The target is the invasion associated locus B family protein of Hoeflea prorocentri.

Target sequence: MPDADVRVFKDWRVVCADRRPQDDAHAIRACTIRPYPDPFTERGGVISLVGRVVTTPTSREPLTLFVLKTRQGFLIPNGVELRIDQKKTHLLAYHSCDRGACTVPFAMTGALREAFEKGGQAQISVSTKQASKTHVTFSLLGFSAAIKAFEDSTR

Starting minibinder sequence: MVSEEEIKEIYEYLTMAINIYKNSKKQKDDEKVIELVKRFVIDLDPYFYEELKKRGITLEEFLQ

A model of the two together, with the target as the first chain:
Amino acid sequence: MPDADVRVFKDWRVVCADRRPQDDAHAIRACTIRPYPDPFTERGGVISLVGRVVTTPTSREPLTLFVLKTRQGFLIPNGVELRIDQKKTHLLAYHSCDRGACTVPFAMTGALREAFEKGGQAQISVSTKQASKTHVTFSLLGFSAAIKAFEDSTR
Amino acid sequence: MVSEEEIKEIYEYLTMAINIYKNSKKQKDDEKVIELVKRFVIDLDPYFYEELKKRGITLEEFLQ
Repeated sequence: MPDADVRVFKDWRVVCADRRPQDDAHAIRACTIRPYPDPFTERGGVISLVGRVVTTPTSREPLTLFVLKTRQGFLIPNGVELRIDQKKTHLLAYHSCDRGACTVPFAMTGALREAFEKGGQAQISVSTKQASKTHVTFSLLGFSAAIKAFEDSTR
Repeated sequence: MVSEEEIKEIYEYLTMAINIYKNSKKQKDDEKVIELVKRFVIDLDPYFYEELKKRGITLEEFLQ
């Protein structure tokens, strides 16, 4: 069984574990980062937000990929709005939906990364079919320390 | 040495990266974001690309 390393940074959690196959001498350390405790309710429009580092066998620059999972039934062409501290809106695009959820990925870099690191609260807004919006908020307290620890652990 | 599980995982991440790339261009995001995502897709090993083609997935038109 893999040993899990759990670190909590205020309202964010980083979990790392070895994903090594039994007969492979090369350990693969897989880490995730997410808000903690889980800020998303059963009736809310958002199921989860989970970050991970994605690499290819030849990649020299890994991608820090965050995946937002939403419930079904929202108006897809309008995308998903993400605002930090009521500032600029970042528009995210749906990737795909299945029976249980829709997937909305984004890269944790650039202006969005800076906003997460400097901000206190994020708001996700999804559009309903009646052209209204449903909002979900979560804390960014501890994100700066969490993301640095997360990236250091995935190298 | 690539397992079927690894190919499926890479495919999922690449399609997500392409989604991010297209959205970043549409939103006129920071060039650093656009380049980072593009490099991730471009670094795909030719073996992985051939495995994706066998599955009916062609990514070349999205890299232009």

Nothing here has been measured: both the structures and the effects of the mutations are computed predictions.

## Design 1: L36V+F40L

With L36V+F40L, predicted binding weakens sharply. Both positions lie on helix 2 of the starting binder, where Leu36 rests against target Glu61 and Thr109, and Phe40 covers target Val54, Thr55, Thr56 and Leu63. The variant cannot be placed reliably on the target. Smaller side chains may leave this surface poorly covered, although the effects of the two mutations cannot be separated.

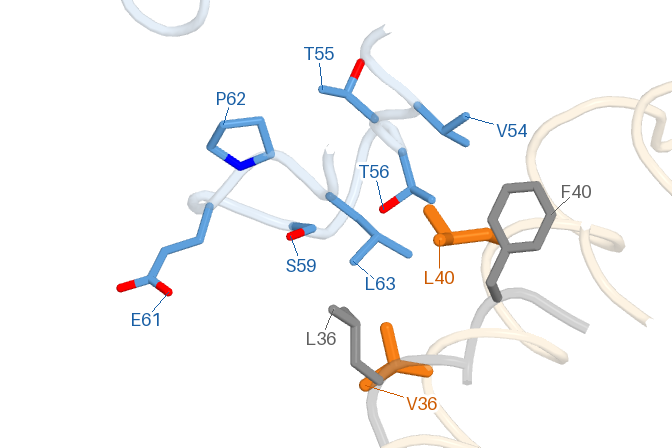
L36V+F40L near target Val54, Thr56, Glu61 and Leu63, with old side chains in gray, new ones in orange and target residues in blue. Throughout, dashed lines are the polar contacts of just the one model drawn; the text counts only contacts that most of the models share.

## Design 2: I20K+L36F

Taken as a pair, I20K+L36F appears to strongly disfavor binding in the model. Ile20, on binder helix 1, normally meets target Pro105 and Phe106, and no dependable complex emerges for the variant. Burying a charged lysine against these nonpolar rings is probably costly, and the bulkier residue at position 36 may add to the problem.

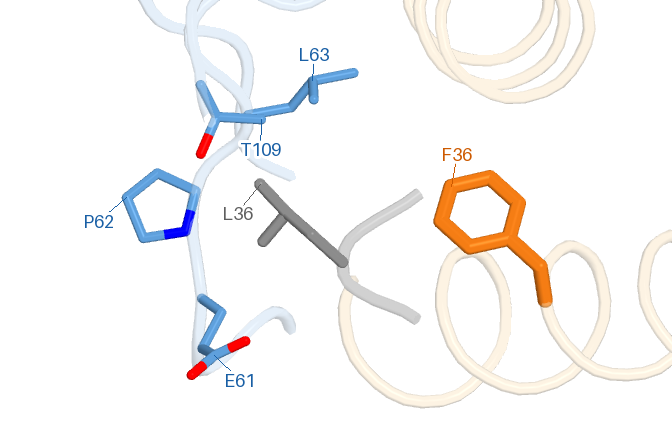
L36F, overlaid on the earlier pose, beside target Glu61, Leu63 and Thr109.

## Design 3: Q27E+L36T

Once Q27E+L36T is in the sequence, affinity is expected to be higher, and this becomes the best design so far. On binder helix 1, Glu27 lies against target Leu91 as the glutamine does. Binder Thr36 gives up the leucine's contacts and only grazes target Leu63.

New interactions appear elsewhere. Binder Asp30 hydrogen-bonds to the backbone of target Ala111, binder Asp43 bonds to target Ser59, and binder Tyr47 meets target Pro57, while binder Asn19 leaves target Pro105. A small resettling of the binder could account for the gain.

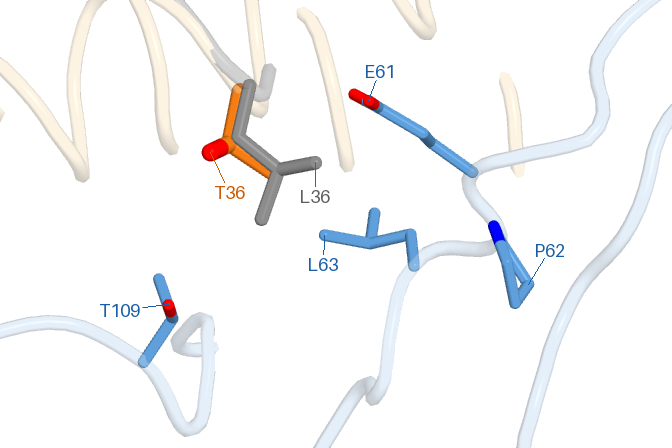
L36T beside target Glu61, Leu63 and Thr109.

## Design 4: M16Q

Carrying M16Q, the binder is predicted to bind far worse than the best design so far. Met16, on binder helix 1, nestles among target Val67, His95 and Pro105. With glutamine there, the model finds no convincing arrangement. The side chains are similar in size, so the likely difficulty is a polar amide in a largely nonpolar site.

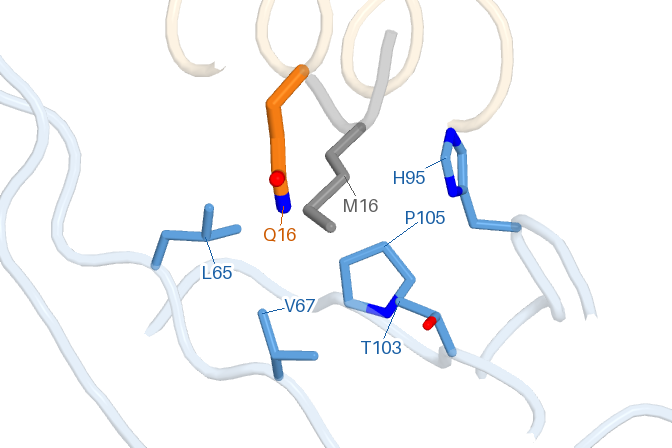
M16Q, overlaid on the earlier pose, among target Val67, His95 and Pro105.

## Design 5: E27Q

The E27Q variant, built from design 3, is predicted to be the stronger binder. Restoring glutamine keeps the packing against target Leu91 and adds a hydrogen bond to its backbone, although binder Asp43 loses its bond to target Ser59. An amide can donate a hydrogen bond where a carboxylate cannot, which may explain the preference. This becomes the best design so far, with L36T carried forward.

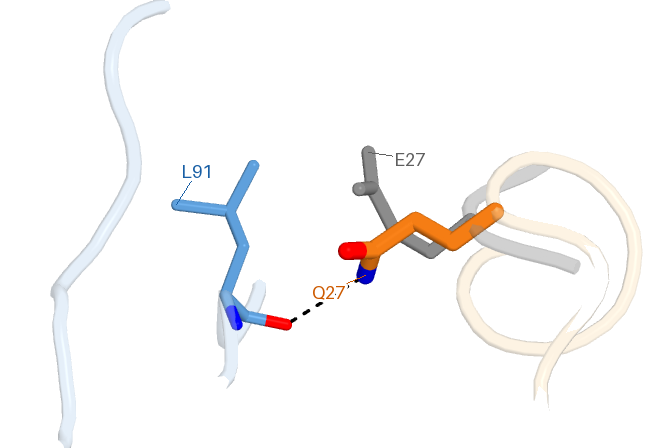
E27Q beside target Leu91.

## Design 6: D43E+Y47Q

The D43E+Y47Q variant loses much of its predicted affinity. Both positions are on binder helix 2, facing a target loop. Binder Asp43 touches and hydrogen-bonds to target Thr56 and Thr58, whereas Glu43 here merely rests against Thr56. Binder Gln47 does not maintain the tyrosine's contact with target Pro57. Aromatic rings pair well with proline, so either loss could loosen the hold on this loop.

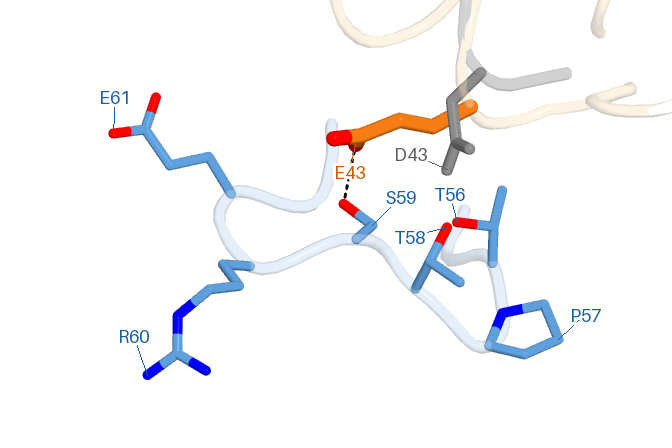
D43E beside target Thr56, Pro57 and Thr58.

## Design 7: E6Y+Y13V

With E6Y+Y13V, modelled binding weakens greatly. Tyr13, on binder helix 1, hydrogen-bonds to target Arg52 and lies across Arg52, Val54 and Leu65, of which valine reaches only Val54. Binder position 6 stays peripheral, brushing target Pro57 in place of Arg19 and Gln22.

Binder Glu9 gains a salt bridge to target Arg52, and binder Phe40 a contact with target Thr55, but these do not compensate. Losing the ring at position 13 is a plausible cause, though it is not isolated here.

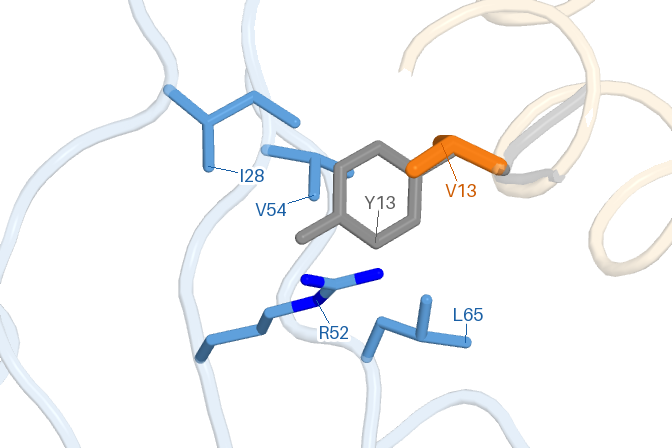
Y13V near target Arg52, Val54 and Leu65.

## Design 8: D30G+V37I

Taken together, the mutations D30G+V37I appear to heavily disfavor predicted binding. The variant has no trustworthy placement. Glycine removes the binder loop side chain that bonds to the backbone of target Ala111, and may make the loop more mobile. Val37, on binder helix 2, only skims target Leu63 and Ala107, yet a larger isoleucine could still crowd its surroundings.

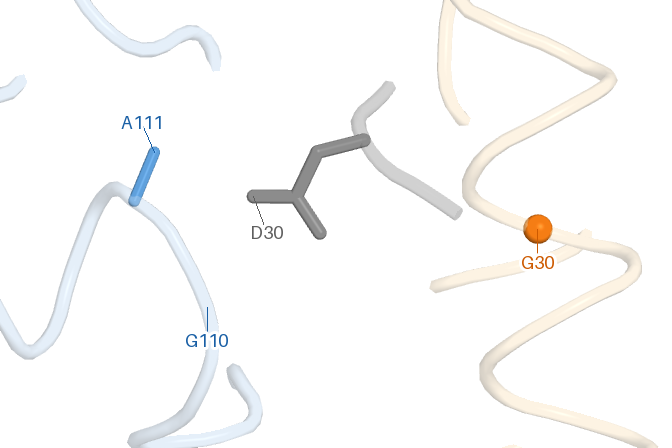
D30G, overlaid on the earlier pose, near target Gly110 and Ala111.

## Design 9: Y13D

Once Y13D is in the sequence, affinity is expected to be far lower. The model no longer settles on a complex. Aspartate might seem a natural partner for target Arg52, but it offers little to target Val54 and Leu65. Together with design 7, this suggests that the site needs the reach and nonpolar surface of a ring.

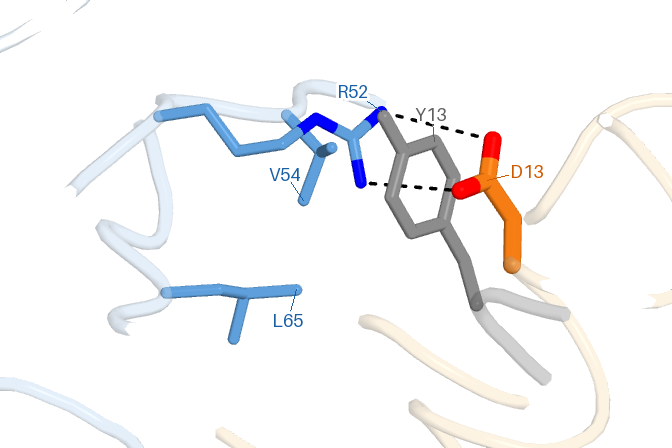
Y13D near target Arg52, Val54 and Leu65.

## Design 10: D30S+F40H

Carrying D30S+F40H, the binder is computed to bind much worse than the best design so far. Its position on the target becomes uncertain. Histidine keeps a ring at binder position 40, but a smaller, more polar one that probably suits target Val54 and Leu63 less well. Serine may also fail to reproduce the bond from binder Asp30 to target Ala111.

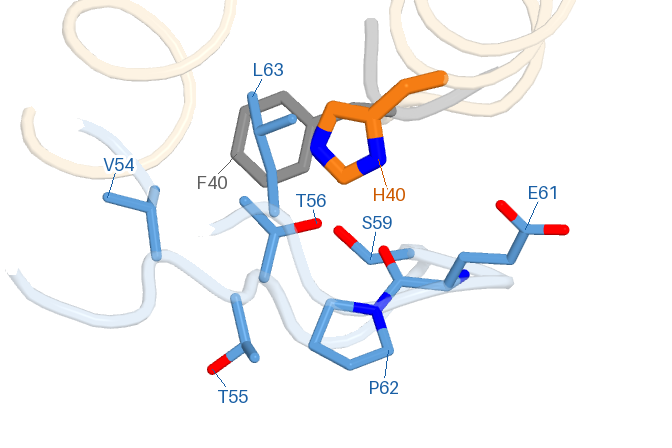
F40H near target Val54, Thr56 and Leu63.

## Design 11: E12A+Q27G

Built from design 5, the E12A+Q27G variant is predicted to be a much weaker binder. No reliable complex is obtained. Binder Glu12 has only a glancing contact with target His95, whereas binder Gln27 both touches and bonds to target Leu91. Glycine removes that side chain and tends to destabilize helices, making Q27G the likelier, but unproven, cause.

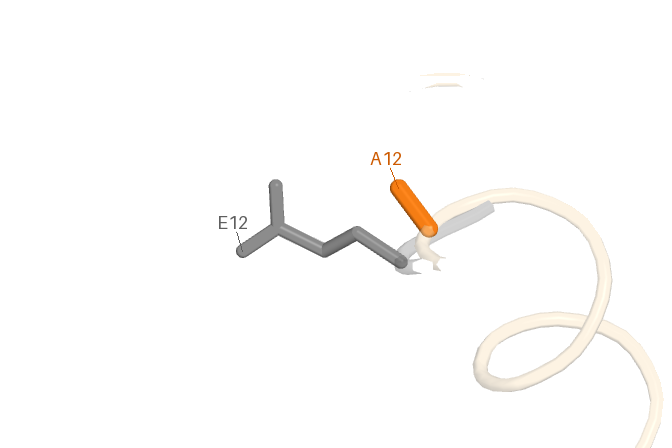
E12A, overlaid on the earlier pose, with no target residue close enough to draw.

## Design 12: D43E

The D43E variant roughly keeps its predicted affinity, and the mutation is not carried forward. The longer carboxylate still hydrogen-bonds to target Thr56 and Thr58, although it packs only against Thr56, and binder Glu9 loses a salt bridge with target Arg19. This tolerance implicates Y47Q, alone or in combination with D43E, in the loss seen in design 6.

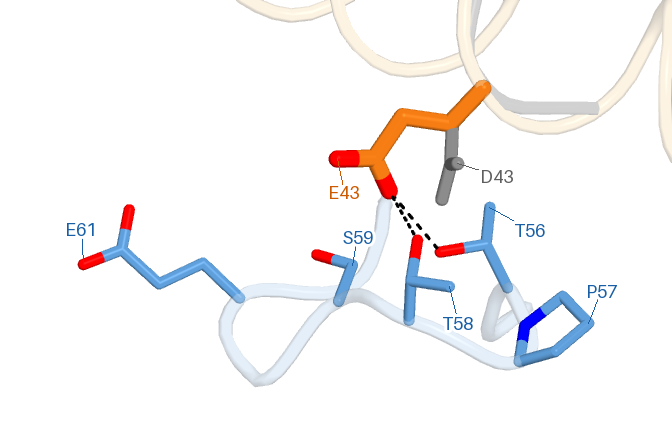
D43E beside target Thr56, Pro57 and Thr58.

## Design 13: Y13F+D30E

With Y13F+D30E, computed binding weakens severely. Both mutations are conservative, yet the binder cannot be positioned with confidence. Phenylalanine lacks the hydroxyl that binder Tyr13 can offer target Arg52, and glutamate may overshoot the bond from binder Asp30 to target Ala111. Precise polar geometry may matter at either site or both.

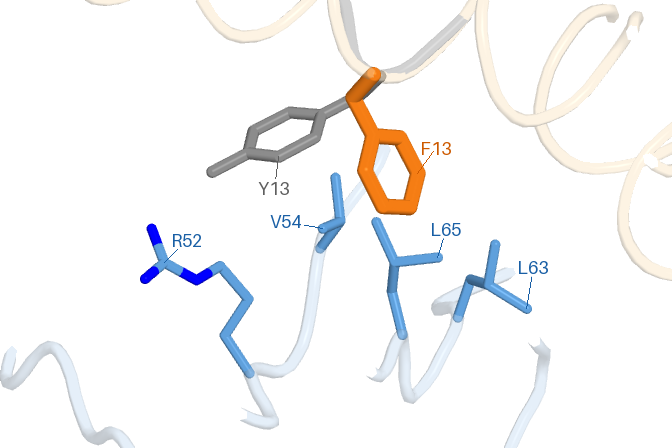
Y13F, overlaid on the earlier pose, near target Arg52, Val54 and Leu65.

## Design 14: A17Y+F40Y

Taken as a pair, A17Y+F40Y appears to strongly disfavor modelled binding. On binder helix 1, Ala17 scarcely reaches target Leu63, while Tyr17 lies against Leu63 and Leu65. Binder Tyr40 leaves target Val54 and Thr56, rests on Pro62 and Leu63, and hydrogen-bonds to the target's Ser59 and the backbone of Glu61, Pro62 and Leu63.

These added contacts do not explain the loss. Crowding around target Leu63 and the cost of burying hydroxyl groups are both possible reasons.

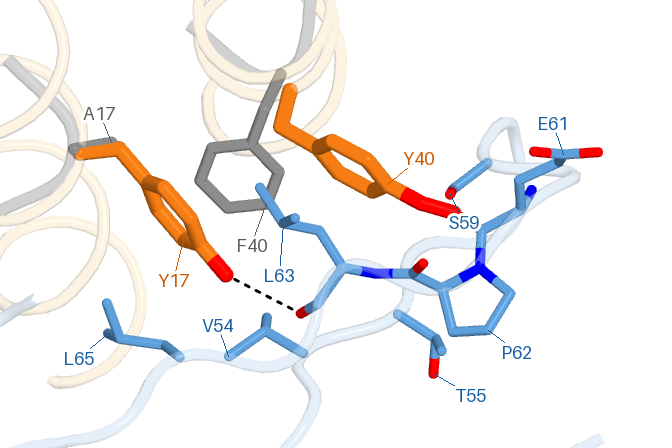
A17Y+F40Y near target Val54, Ser59, Pro62, Leu63 and Leu65.

## Design 15: I20V+N23V

Once I20V+N23V is in the sequence, predicted affinity is much lower. Binder Val20 keeps the isoleucine's contact with target Pro105 but falls short of Phe106. Binder Val23 still meets target Ala93 but cannot make the asparagine's hydrogen bond to the Leu91 backbone. Either loss may contribute, as may valine's poor fit in helices. A new contact between binder Met16 and target Leu65 does not offset them.

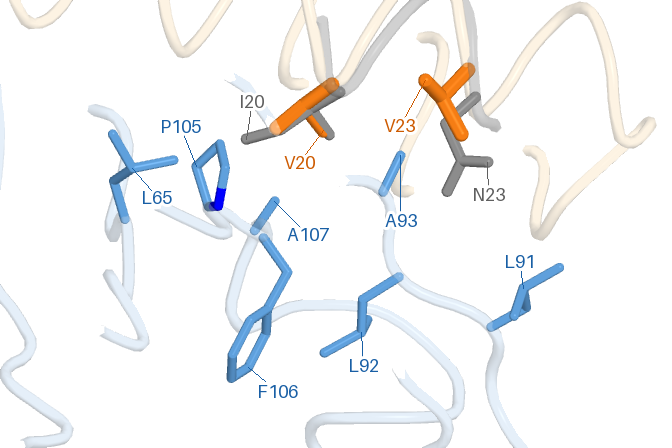
I20V+N23V near target Leu91, Ala93, Pro105 and Phe106.

## Design 16: M16Q

Carrying M16Q, this time on the background of design 5, the binder is again predicted to bind far worse. Binder Met16 here touches target Val67, His95, Thr103 and Pro105, and its replacement leaves no credible complex. The apparent need for a nonpolar side chain holds whether binder position 27 is glutamate or glutamine.

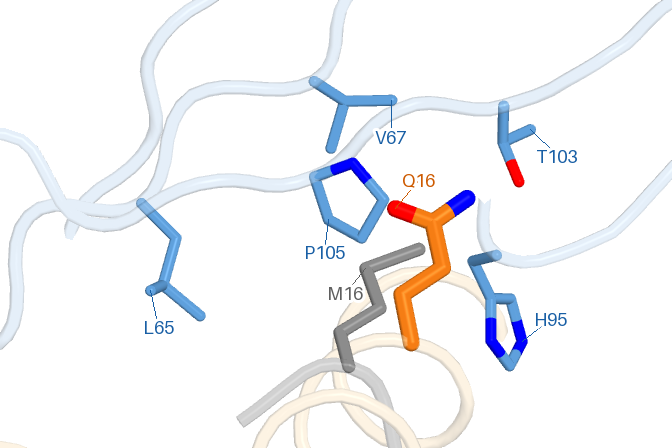
M16Q among target Val67, His95, Thr103 and Pro105.

## Design 17: N19T

The N19T variant, built from the best design so far, is the weaker binder in the prediction. Asn19, on binder helix 1, hydrogen-bonds to the backbone of target Tyr94 and leans on His95. Threonine touches target Ala93 and His95 but loses the bond, probably because its hydroxyl sits too close to the helix to reach.

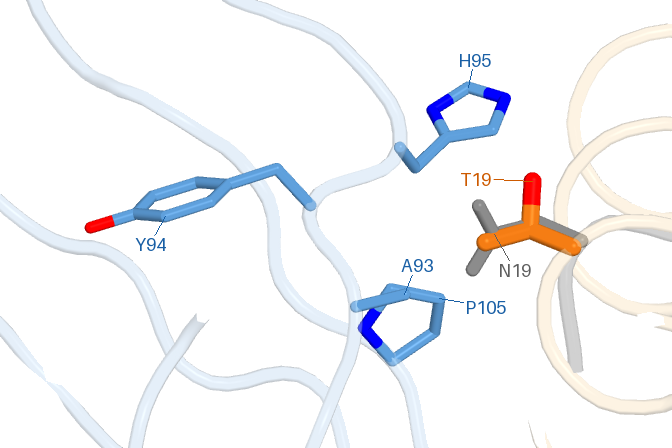
N19T beside target Ala93, Tyr94 and His95.

## Design 18: F62Y

The F62Y variant loses a great deal of computed affinity. Position 62, on binder helix 3, has no persistent contact with the target before or after. Binder Asp43 even gains backbone-mediated hydrogen bonds with target Thr58 and Arg60, so the contacts do not explain the result. The added hydroxyl may disturb the binder's own fold.

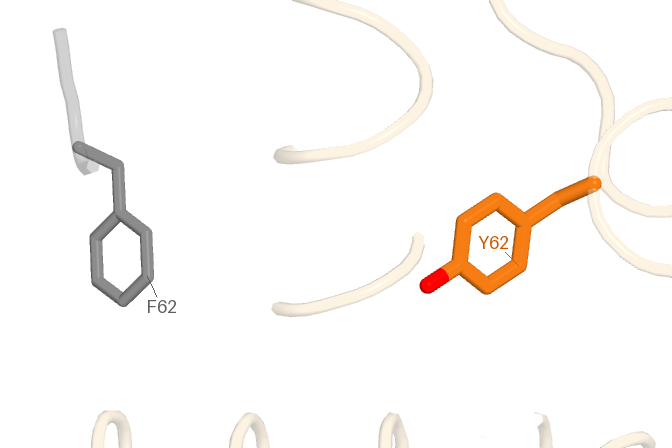
F62Y, with the old binder overlaid on the new pose and no target residue close enough to draw.

## Design 19: D43H

With D43H, predicted binding weakens sharply. Histidine abandons the aspartate's hydrogen bonds to target Thr56 and Thr58 and only brushes Ser59. The effects spread: binder Met16 leaves target Val67, and binder Asn23 loses its bond to target Leu91, while binder Ile10 and Phe40 pick up target Pro57 and Thr55, respectively. A carboxylate at position 43 may help keep the whole binder aligned.

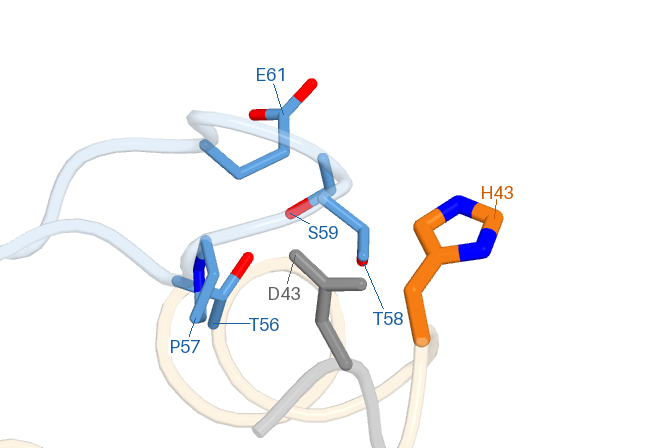
D43H beside target Thr56, Thr58 and Ser59.

## What the target wants

The best design overall is design 5, which is predicted to bind far better than the starting binder. Because position 27 returns to glutamine, L36T is the only net mutation and accounts for the gain.

Final sequence: MVSEEEIKEIYEYLTMAINIYKNSKKQKDDEKVIETVKRFVIDLDPYFYEELKKRGITLEEFLQ

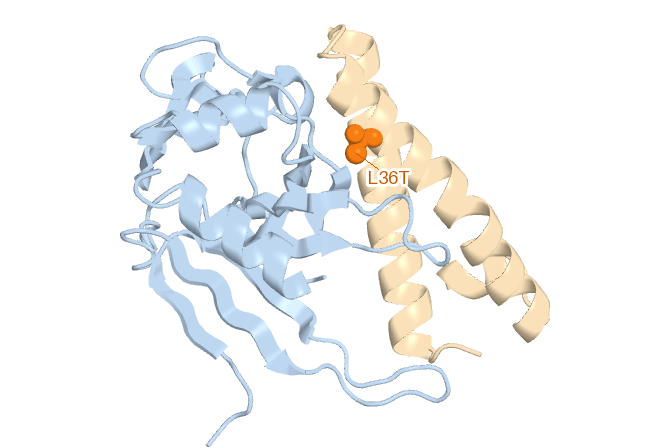
The final complex, with the target in pale blue, the binder in pale orange and the L36T side chain as orange spheres.

The predictions favor a largely nonpolar center made of binder Tyr13 against target Arg52, Val54 and Leu65, binder Met16 against target Val67 and Pro105, binder Ile20 against target Pro105 and Phe106, and binder Phe40 against target Val54 and Leu63. Single mutations support the choices at positions 13 and 16, whereas the evidence for 20 and 40 comes from pairs.

Around this center, they favor amides at binder positions 19, 27 and probably 23, which bond to the target backbone at Tyr94 and Leu91. The target loop from Thr56 to Thr58 is best met by aspartate or glutamate at binder position 43 and, apparently, tyrosine at 47. Binder Asp30 may secure the edge at target Ala111, and threonine is preferred to leucine at binder position 36 even though it touches the target less.

The changes to avoid, on these predictions, are placing polar or charged groups on the nonpolar patches, shortening the amides that reach the target backbone, adding bulk at binder positions 17 and 40 together, and replacing binder Phe62 with tyrosine, even though it lies outside the interface.